# Editing a minibinder against an archaeal Roadblock/LAMTOR2 protein

The target is a Roadblock/LAMTOR2 domain-containing protein from a Thermoprotei archaeon.

Target sequence: MTEGKGLSYNREKEERSILPDIAYSSRGTIEVIVLVRPDGTPIDSYSFKSVDADYLSAATAALVGTISAVTQLIGANEFKRLDVLLEDNRHIIIMPYGDNFLACITKPKPNLGFIYIILDTFLRFGRKRR

Starting binder, a 63-residue minibinder: MTPREVYEESRRSLEEVRRLSDSDHVIEVAEMDFRVAKRALRRGKKGIAKIFLAALKILVAIQ

Predicted complex (target, then binder):
């Protein structure tokens, strides 16, 4: 079982994870962040709440796969952002990140403009950080 | 919809994708959608399961 406790860091050779920085920049609006391979295996996660990173990672890959099938049908095979509004007004937001995907879950009724700016900033990380 | 109804519709939709699709990749995606829906239902998360049911129905519709 890979149920994670509330806060976890990857213990591999340390490259500094950006997930805590994203969460902090959102001032708590983003509660869960995972970085996931296209096949659904988790790479990294950060959350203020207990989360099953394997489950969220699998869900992310399934959604990406479905959207990719749709975009291929209409002659496109890439997407920039998937935003799913849940019944309780939380959002699941998924974006490509290199060859992988970043997925996050928000508090209810988040300021989406704020969230998108944060995510766009970090997804362009390294371009001109100086 | 009840959790049982969500489960049954998800199963039926997966079977439809299997019947209609000539793509092993599309079928694999549908199987992923179904597995996530089942896990969501087991965890009492019917709302999340309905998202993946909708994903399955989209896959059916685009065949």
């Amino acid at each position: 079982m890979t149920e994670g406790k509330g806060l976890s860091y990857n213990r591999e050779k340390e490259e500094r994870s950006i997930l805590p920085d994203i969460a902090y920049s959102s001032r708590g609006t983003i509660e869960v962040i995972v970085l996931v391979r296209p096949d659904g295996t988790p790479i990294d996660s950060y959350s203020f709440k207990s989360v099953d990173a394997d489950y969220l990672s699998a869900a992310t890959a399934a959604l990406v796969g479905t959207i990719s099938a749709v975009t291929q049908l209409i002659g496109a095979n890439e997407f920039k952002r998937l935003d799913v509004l849940l019944e309780d007004n939380r959002h699941i937001i998924i974006m490509p990140y290199g060859d992988n995907f970043l997925a996050c879950i928000t508090k209810p009724k988040p300021n989406l403009g704020f969230i998108y700016i944060i995510l766009d900033t970090f997804l362009r990380f390294g371009r001109k950080r100086r | 919809m009840t959790p049982r109804e969500v489960y049954e519709e998800s199963r039926r939709s997966l079977e439809e994708v299997r019947r209609l699709s000539d793509s092993d990749h599309v079928i694999e995606v549908a199987e992923m959608d179904f597995r996530v829906a089942k896990r969501a239902l087991r965890r009492g998360k019917k709302g999340i399961a309905k998202i993946f049911l909708a994903a399955l129905k989209i896959l059916v519709a685009i065949q």

Every structure and binding outcome here is a prediction from modelling, not a measurement.

## D to N at position 33

Does D to N at binder position 33 favour or disfavour binding?

Prediction: It disfavours binding relative to the starting design, which remains the running best. D33, on the binder's second helix, hydrogen-bonds to target T66. An amide could do so too, but the variant has no reliable modelled placement, leaving the cause unclear.

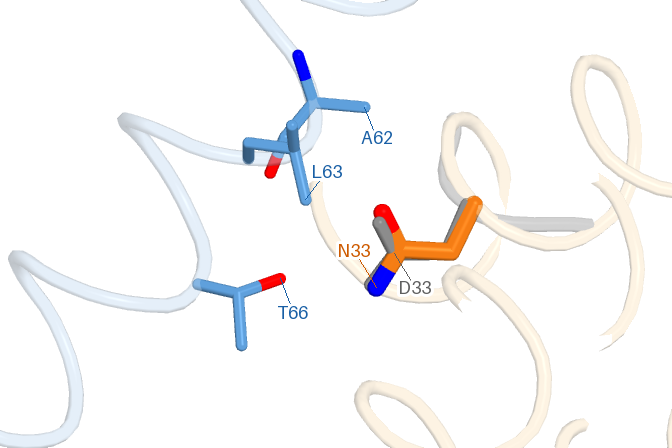
D to N at position 33, overlaid on the earlier pose near target A62, L63 and T66, with the old side chain gray, the new one orange and target residues blue. These views use one predicted model apiece and draw its polar contacts as dashes; a bond that most other predictions lack is treated as absent in the text.

## V to N at position 29

What is the expected effect of V to N at position 29?

Prediction: It is expected to diminish binding and is dropped. V29, also on the second helix, rests against target G65 and T66. The variant's position on the target is uncertain; in this background, a polar amide may not repay the lost nonpolar contact.

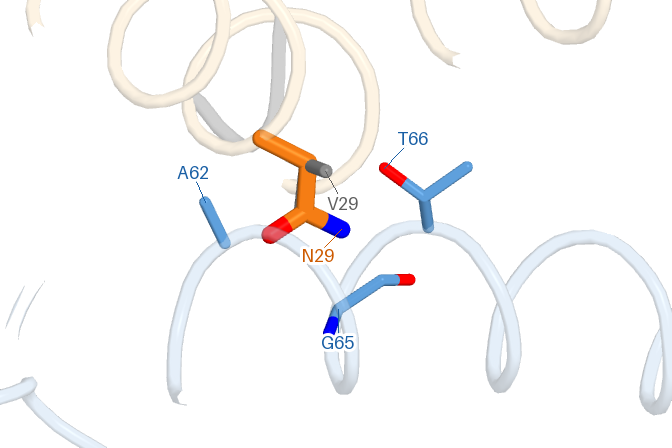
V to N at position 29, overlaid on the earlier pose near target A62, G65 and T66.

## L to D at position 59

How would binding shift with L to D at position 59?

Prediction: It would likely weaken, so L59 stays. This third-helix leucine lies against target T66. No dependable pose emerges for the variant, plausibly because burying a carboxylate there costs it its surrounding water.

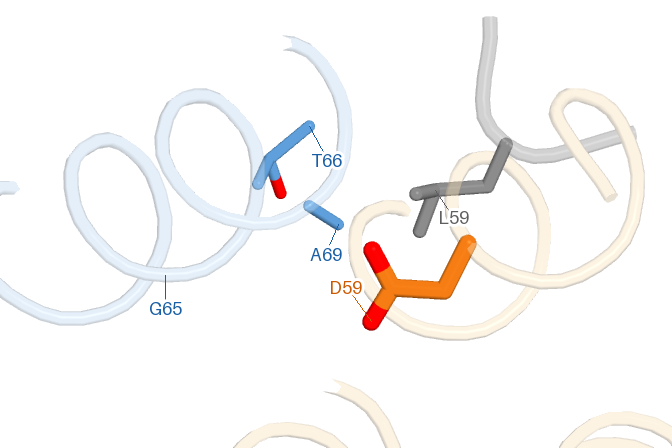
L to D at position 59, with target G65, T66 and A69.

## I to V at position 62

How does I to V at position 62 alter the interaction?

Prediction: It leaves the interaction about the same, and the running best keeps I62. From the third helix, isoleucine covers target A69, V70 and L73, while the shorter valine reaches only L73. That nonpolar contact may be enough.

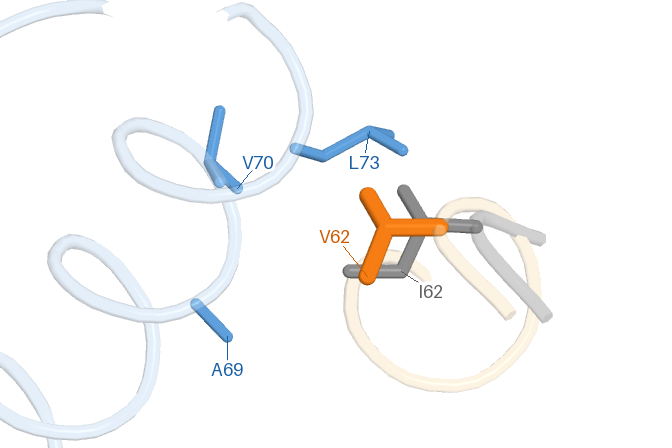
I to V at position 62, with target A69, V70 and L73.

## I to N at position 62

Would you expect I to N at position 62 to loosen the binder's hold?

Prediction: Yes, it loosens, and the edit is discarded. Where isoleucine meets target A69, V70 and L73, asparagine gives no trustworthy pose. Since valine is tolerated, this nonpolar patch seems more sensitive to polarity than to a small loss of bulk.

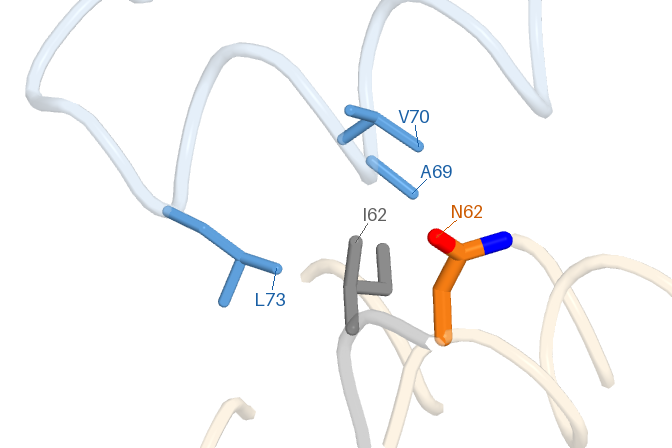
I to N at position 62, with target A69, V70 and L73.

## V to N at position 29, M to L at position 32 and D to N at position 33

Do V to N at position 29, M to L at position 32 and D to N at position 33 together favour or disfavour binding?

Prediction: They favour binding, and this variant becomes the running best. Binder N29 keeps valine's contact with target G65 and adds hydrogen bonds to the backbone of A62 and T66 and to the T66 side chain. Binder L32 lies on target A61 and A62, as methionine does. Binder N33 retains the bond to target T66 and now also presses against A62 and bonds to its backbone.

Each asparagine fares worse alone, so the edits appear to cooperate, perhaps through this hydrogen-bond network. No single edit can take the credit.

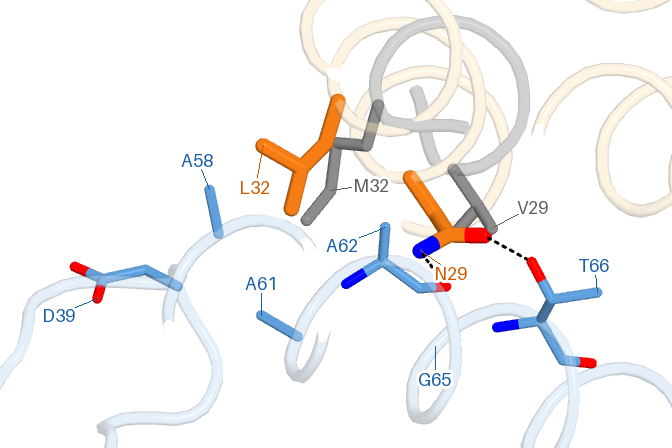
V to N at position 29 and M to L at position 32, with target D39, A58, A61, A62, G65 and T66.

## N to S at position 33

What effect should N to S at position 33 have?

Prediction: It should diminish binding, so N33 stays. Asparagine hydrogen-bonds to target T66 and the A62 backbone, whereas serine only grazes those residues. It is probably too short to bridge them.

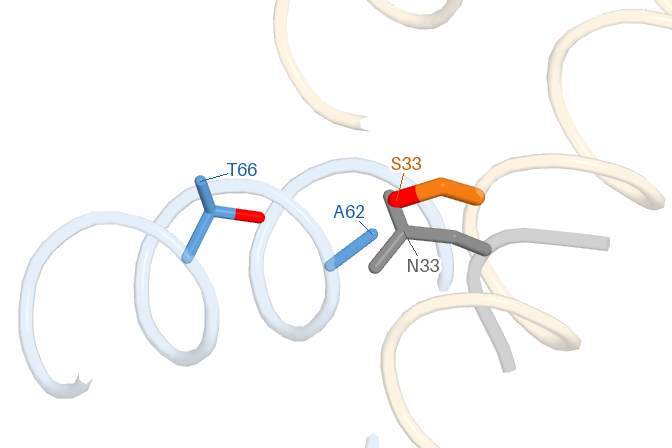
N to S at position 33, with target A62 and T66.

## R to G at position 43

How would binding shift if the binder took on R to G at position 43?

Prediction: It would probably change little, and R43 is retained. This second-helix arginine forms a salt bridge with target loop residue D52 and leans on Y55; glycine makes no lasting contact. The bridge seems dispensable here, perhaps because binder R39 also pairs with D52.

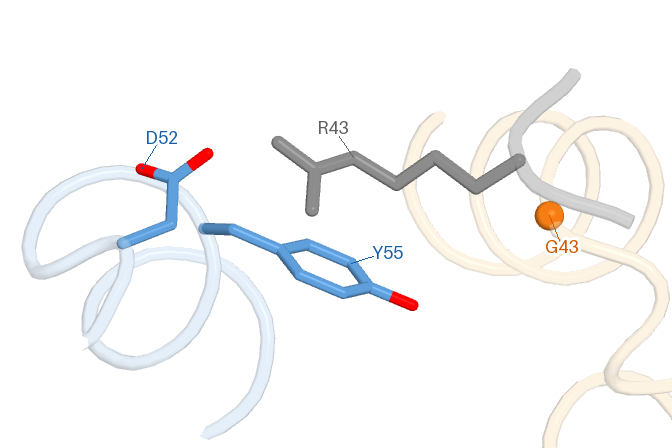
R to G at position 43, with target D52 and Y55.

## R to V at position 39

How does R to V at position 39 change the interaction?

Prediction: The interaction is greatly enhanced, making this the running best. On the second helix, valine gives up arginine's salt bridge with target D52 but keeps the contact with Y55. Binder V36 gains a backbone hydrogen bond to Y55, while binder R43 stops leaning on that ring. A compact side chain may let the tyrosine settle more favourably against the helix.

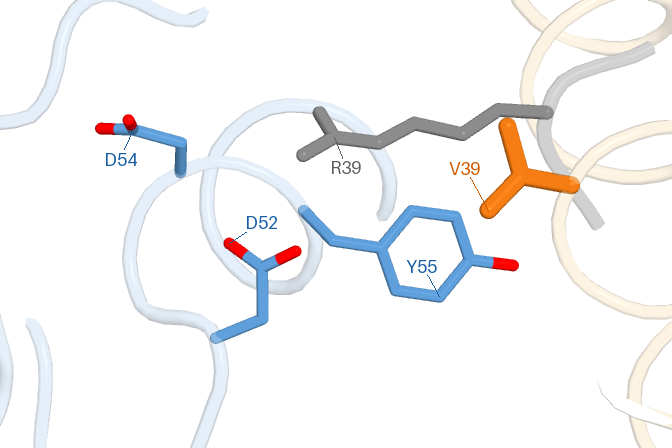
R to V at position 39, with target D52, D54 and Y55.

## V to L at position 39

Would you expect V to L at position 39 to loosen the hold?

Prediction: Yes, it loosens sharply, so V39 stays. Leucine still touches target Y55, but the backbone bond from binder V36 disappears and binder R43 returns to the ring, as with R39. Being nonpolar is apparently not enough; the side chain probably must also leave room for the tyrosine.

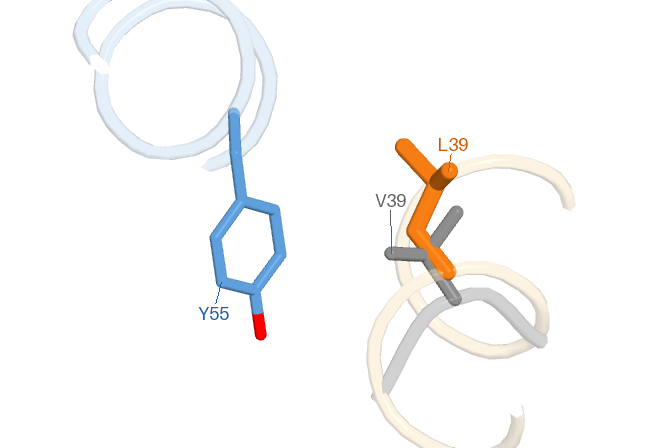
V to L at position 39, with target Y55.

## V to M at position 36

Does V to M at position 36 favour or disfavour binding?

Prediction: It favours binding and joins the running best. Both residues sit on the second helix against target Y55, A58 and A59, with a backbone hydrogen bond to Y55. The unchanged partners do not explain the gain, though flexible methionine may fill the space over the small alanines better.

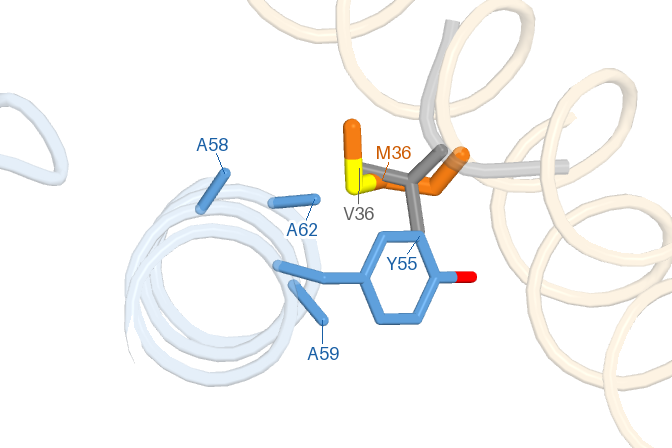
V to M at position 36, with target Y55, A58, A59 and A62.

## N to Q at position 33

In brief, what is the expected effect of N to Q at position 33?

Prediction: It is expected to diminish binding greatly and is set aside. The variant cannot be placed with confidence. Glutamine has the same amide on a longer arm, which may overshoot asparagine's hydrogen-bond partners, target A62 and T66.

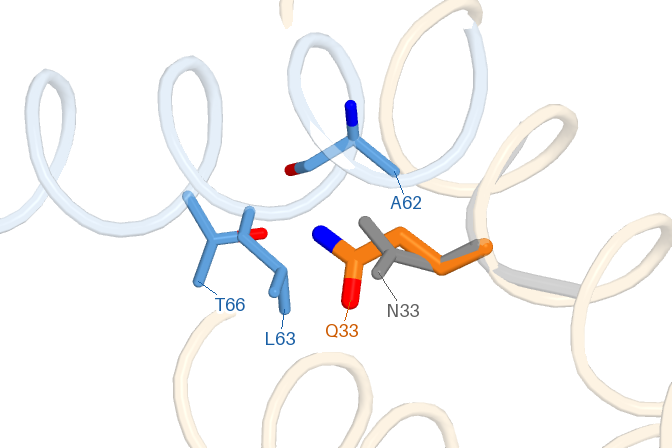
N to Q at position 33, overlaid on the earlier pose near target A62, L63 and T66.

## L to M at position 32

How would binding shift with L to M at position 32?

Prediction: It would likely weaken a great deal, so L32 stays. Methionine contacts target A61 and A62 in the starting design, just as leucine does now, yet restoring it leaves the pose uncertain. The current interface may depend on leucine's branched shape, though the contacts do not show why.

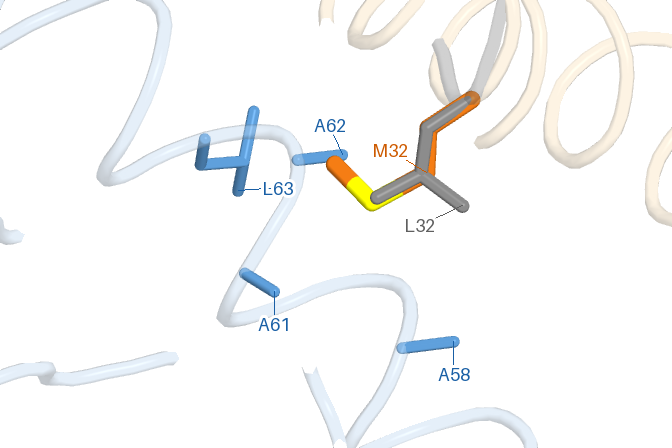
L to M at position 32, overlaid on the earlier pose near target A58, A61, A62 and L63.

## R to E at position 43

How does R to E at position 43 alter the interaction?

Prediction: The interaction is strongly diminished, and R43 remains. Glutamate loses the salt bridge to target D52 and finds no stable partner. Glycine's earlier tolerance suggests that repulsion from D52 adds to the cost, although the bridge may also matter more with binder R39 gone.

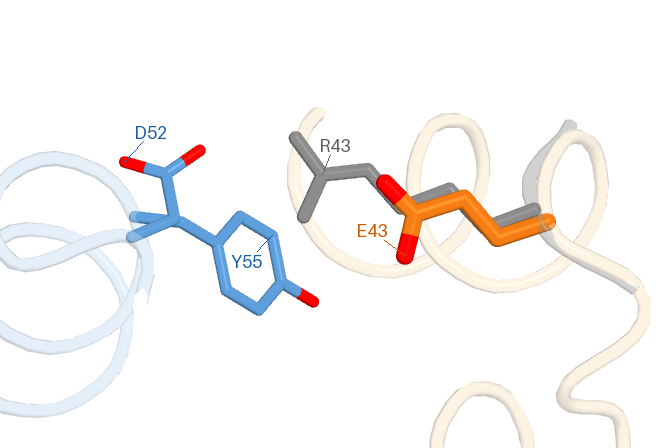
R to E at position 43, with target D52 and Y55.

## M to N at position 36

Would you expect M to N at position 36 to loosen the hold?

Prediction: Yes, it loosens greatly, so M36 is kept. The variant has no reliable pose. Target Y55, A58 and A59 accept both valine and methionine, suggesting that this largely nonpolar surface is a poor home for an amide.

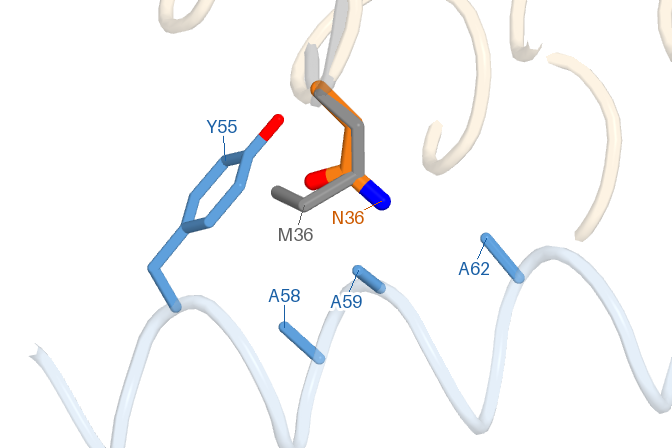
M to N at position 36, overlaid on the earlier pose near target Y55, A58, A59 and A62.

## N to I at position 33

Does N to I at position 33 favour or disfavour binding?

Prediction: It strongly disfavours binding and is not carried forward. The modelled placement is doubtful, and isoleucine's side chain cannot replace the hydrogen bonds to target A62 and T66. With serine and glutamine also faring worse, both polarity and reach appear to matter.

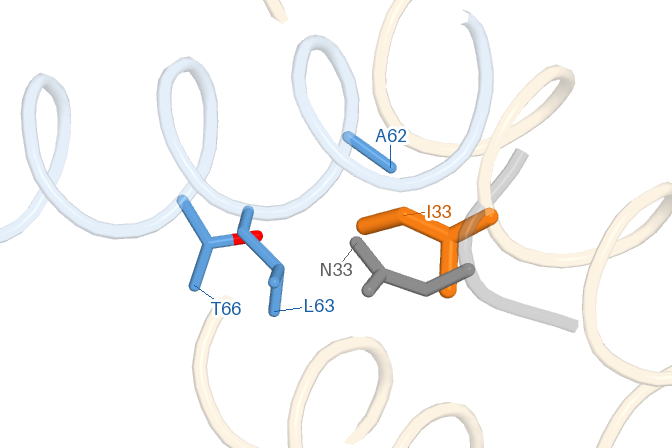
N to I at position 33, with target A62, L63 and T66.

## L to Y at position 32

What effect should L to Y at position 32 have?

Prediction: It should diminish binding greatly, leaving the running best unchanged. No convincing pose emerges. The ring may be too bulky for leucine's place against target A61 and A62; together with the methionine variant, this suggests a demanding fit.

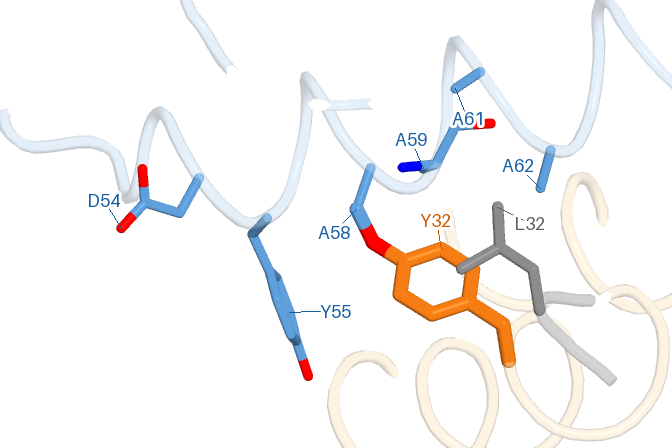
L to Y at position 32, with target D54, Y55, A58, A59, A61 and A62.

## The final design

The best design overall carries V to N at position 29, M to L at position 32, D to N at position 33, V to M at position 36 and R to V at position 39. It is predicted to bind far better than the starting design, with a confidently modelled interface.

Final sequence: MTPREVYEESRRSLEEVRRLSDSDHVIENAELNFRMAKVALRRGKKGIAKIFLAALKILVAIQ

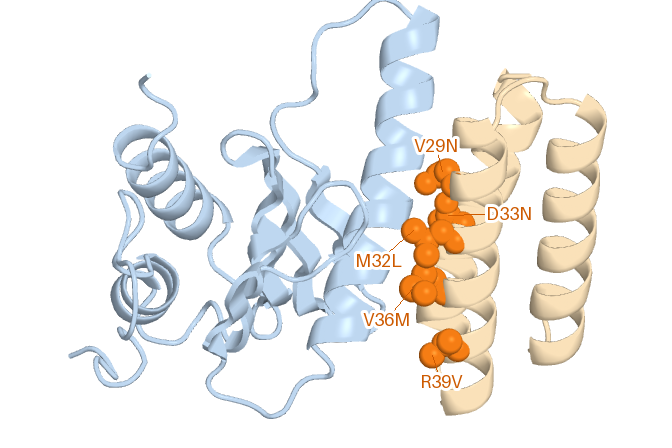
The final complex, with the target pale blue, the binder pale orange and side chains that differ from the start as orange spheres.

## What this target wants

The predictions favour a binder that covers the target's helical surface from Y55 to L73 with mostly nonpolar side chains and a few precisely placed amides. On the binder's second helix, N29 and N33 hydrogen-bond around target A62 and T66, and are favoured as a set with L32. Methionine suits position 36, over target Y55, A58 and A59. Position 39 prefers compact valine beside Y55, even at the price of a salt bridge, while R43 pairs with target D52.

On the third helix, L59 meets target T66, and position 62 accepts isoleucine or valine against L73. Binder I51 contacts target L63, F52 covers A59, A62 and L63, and A55 and I58 touch T66, but no variant tests these positions.

The predictions argue against introducing either asparagine alone, and against aspartate at 59, glutamate at 43, asparagine at 36 or 62, and longer side chains at 39. Once N29, L32 and N33 are together, even conservative replacements at 32 and 33 are predicted to weaken binding.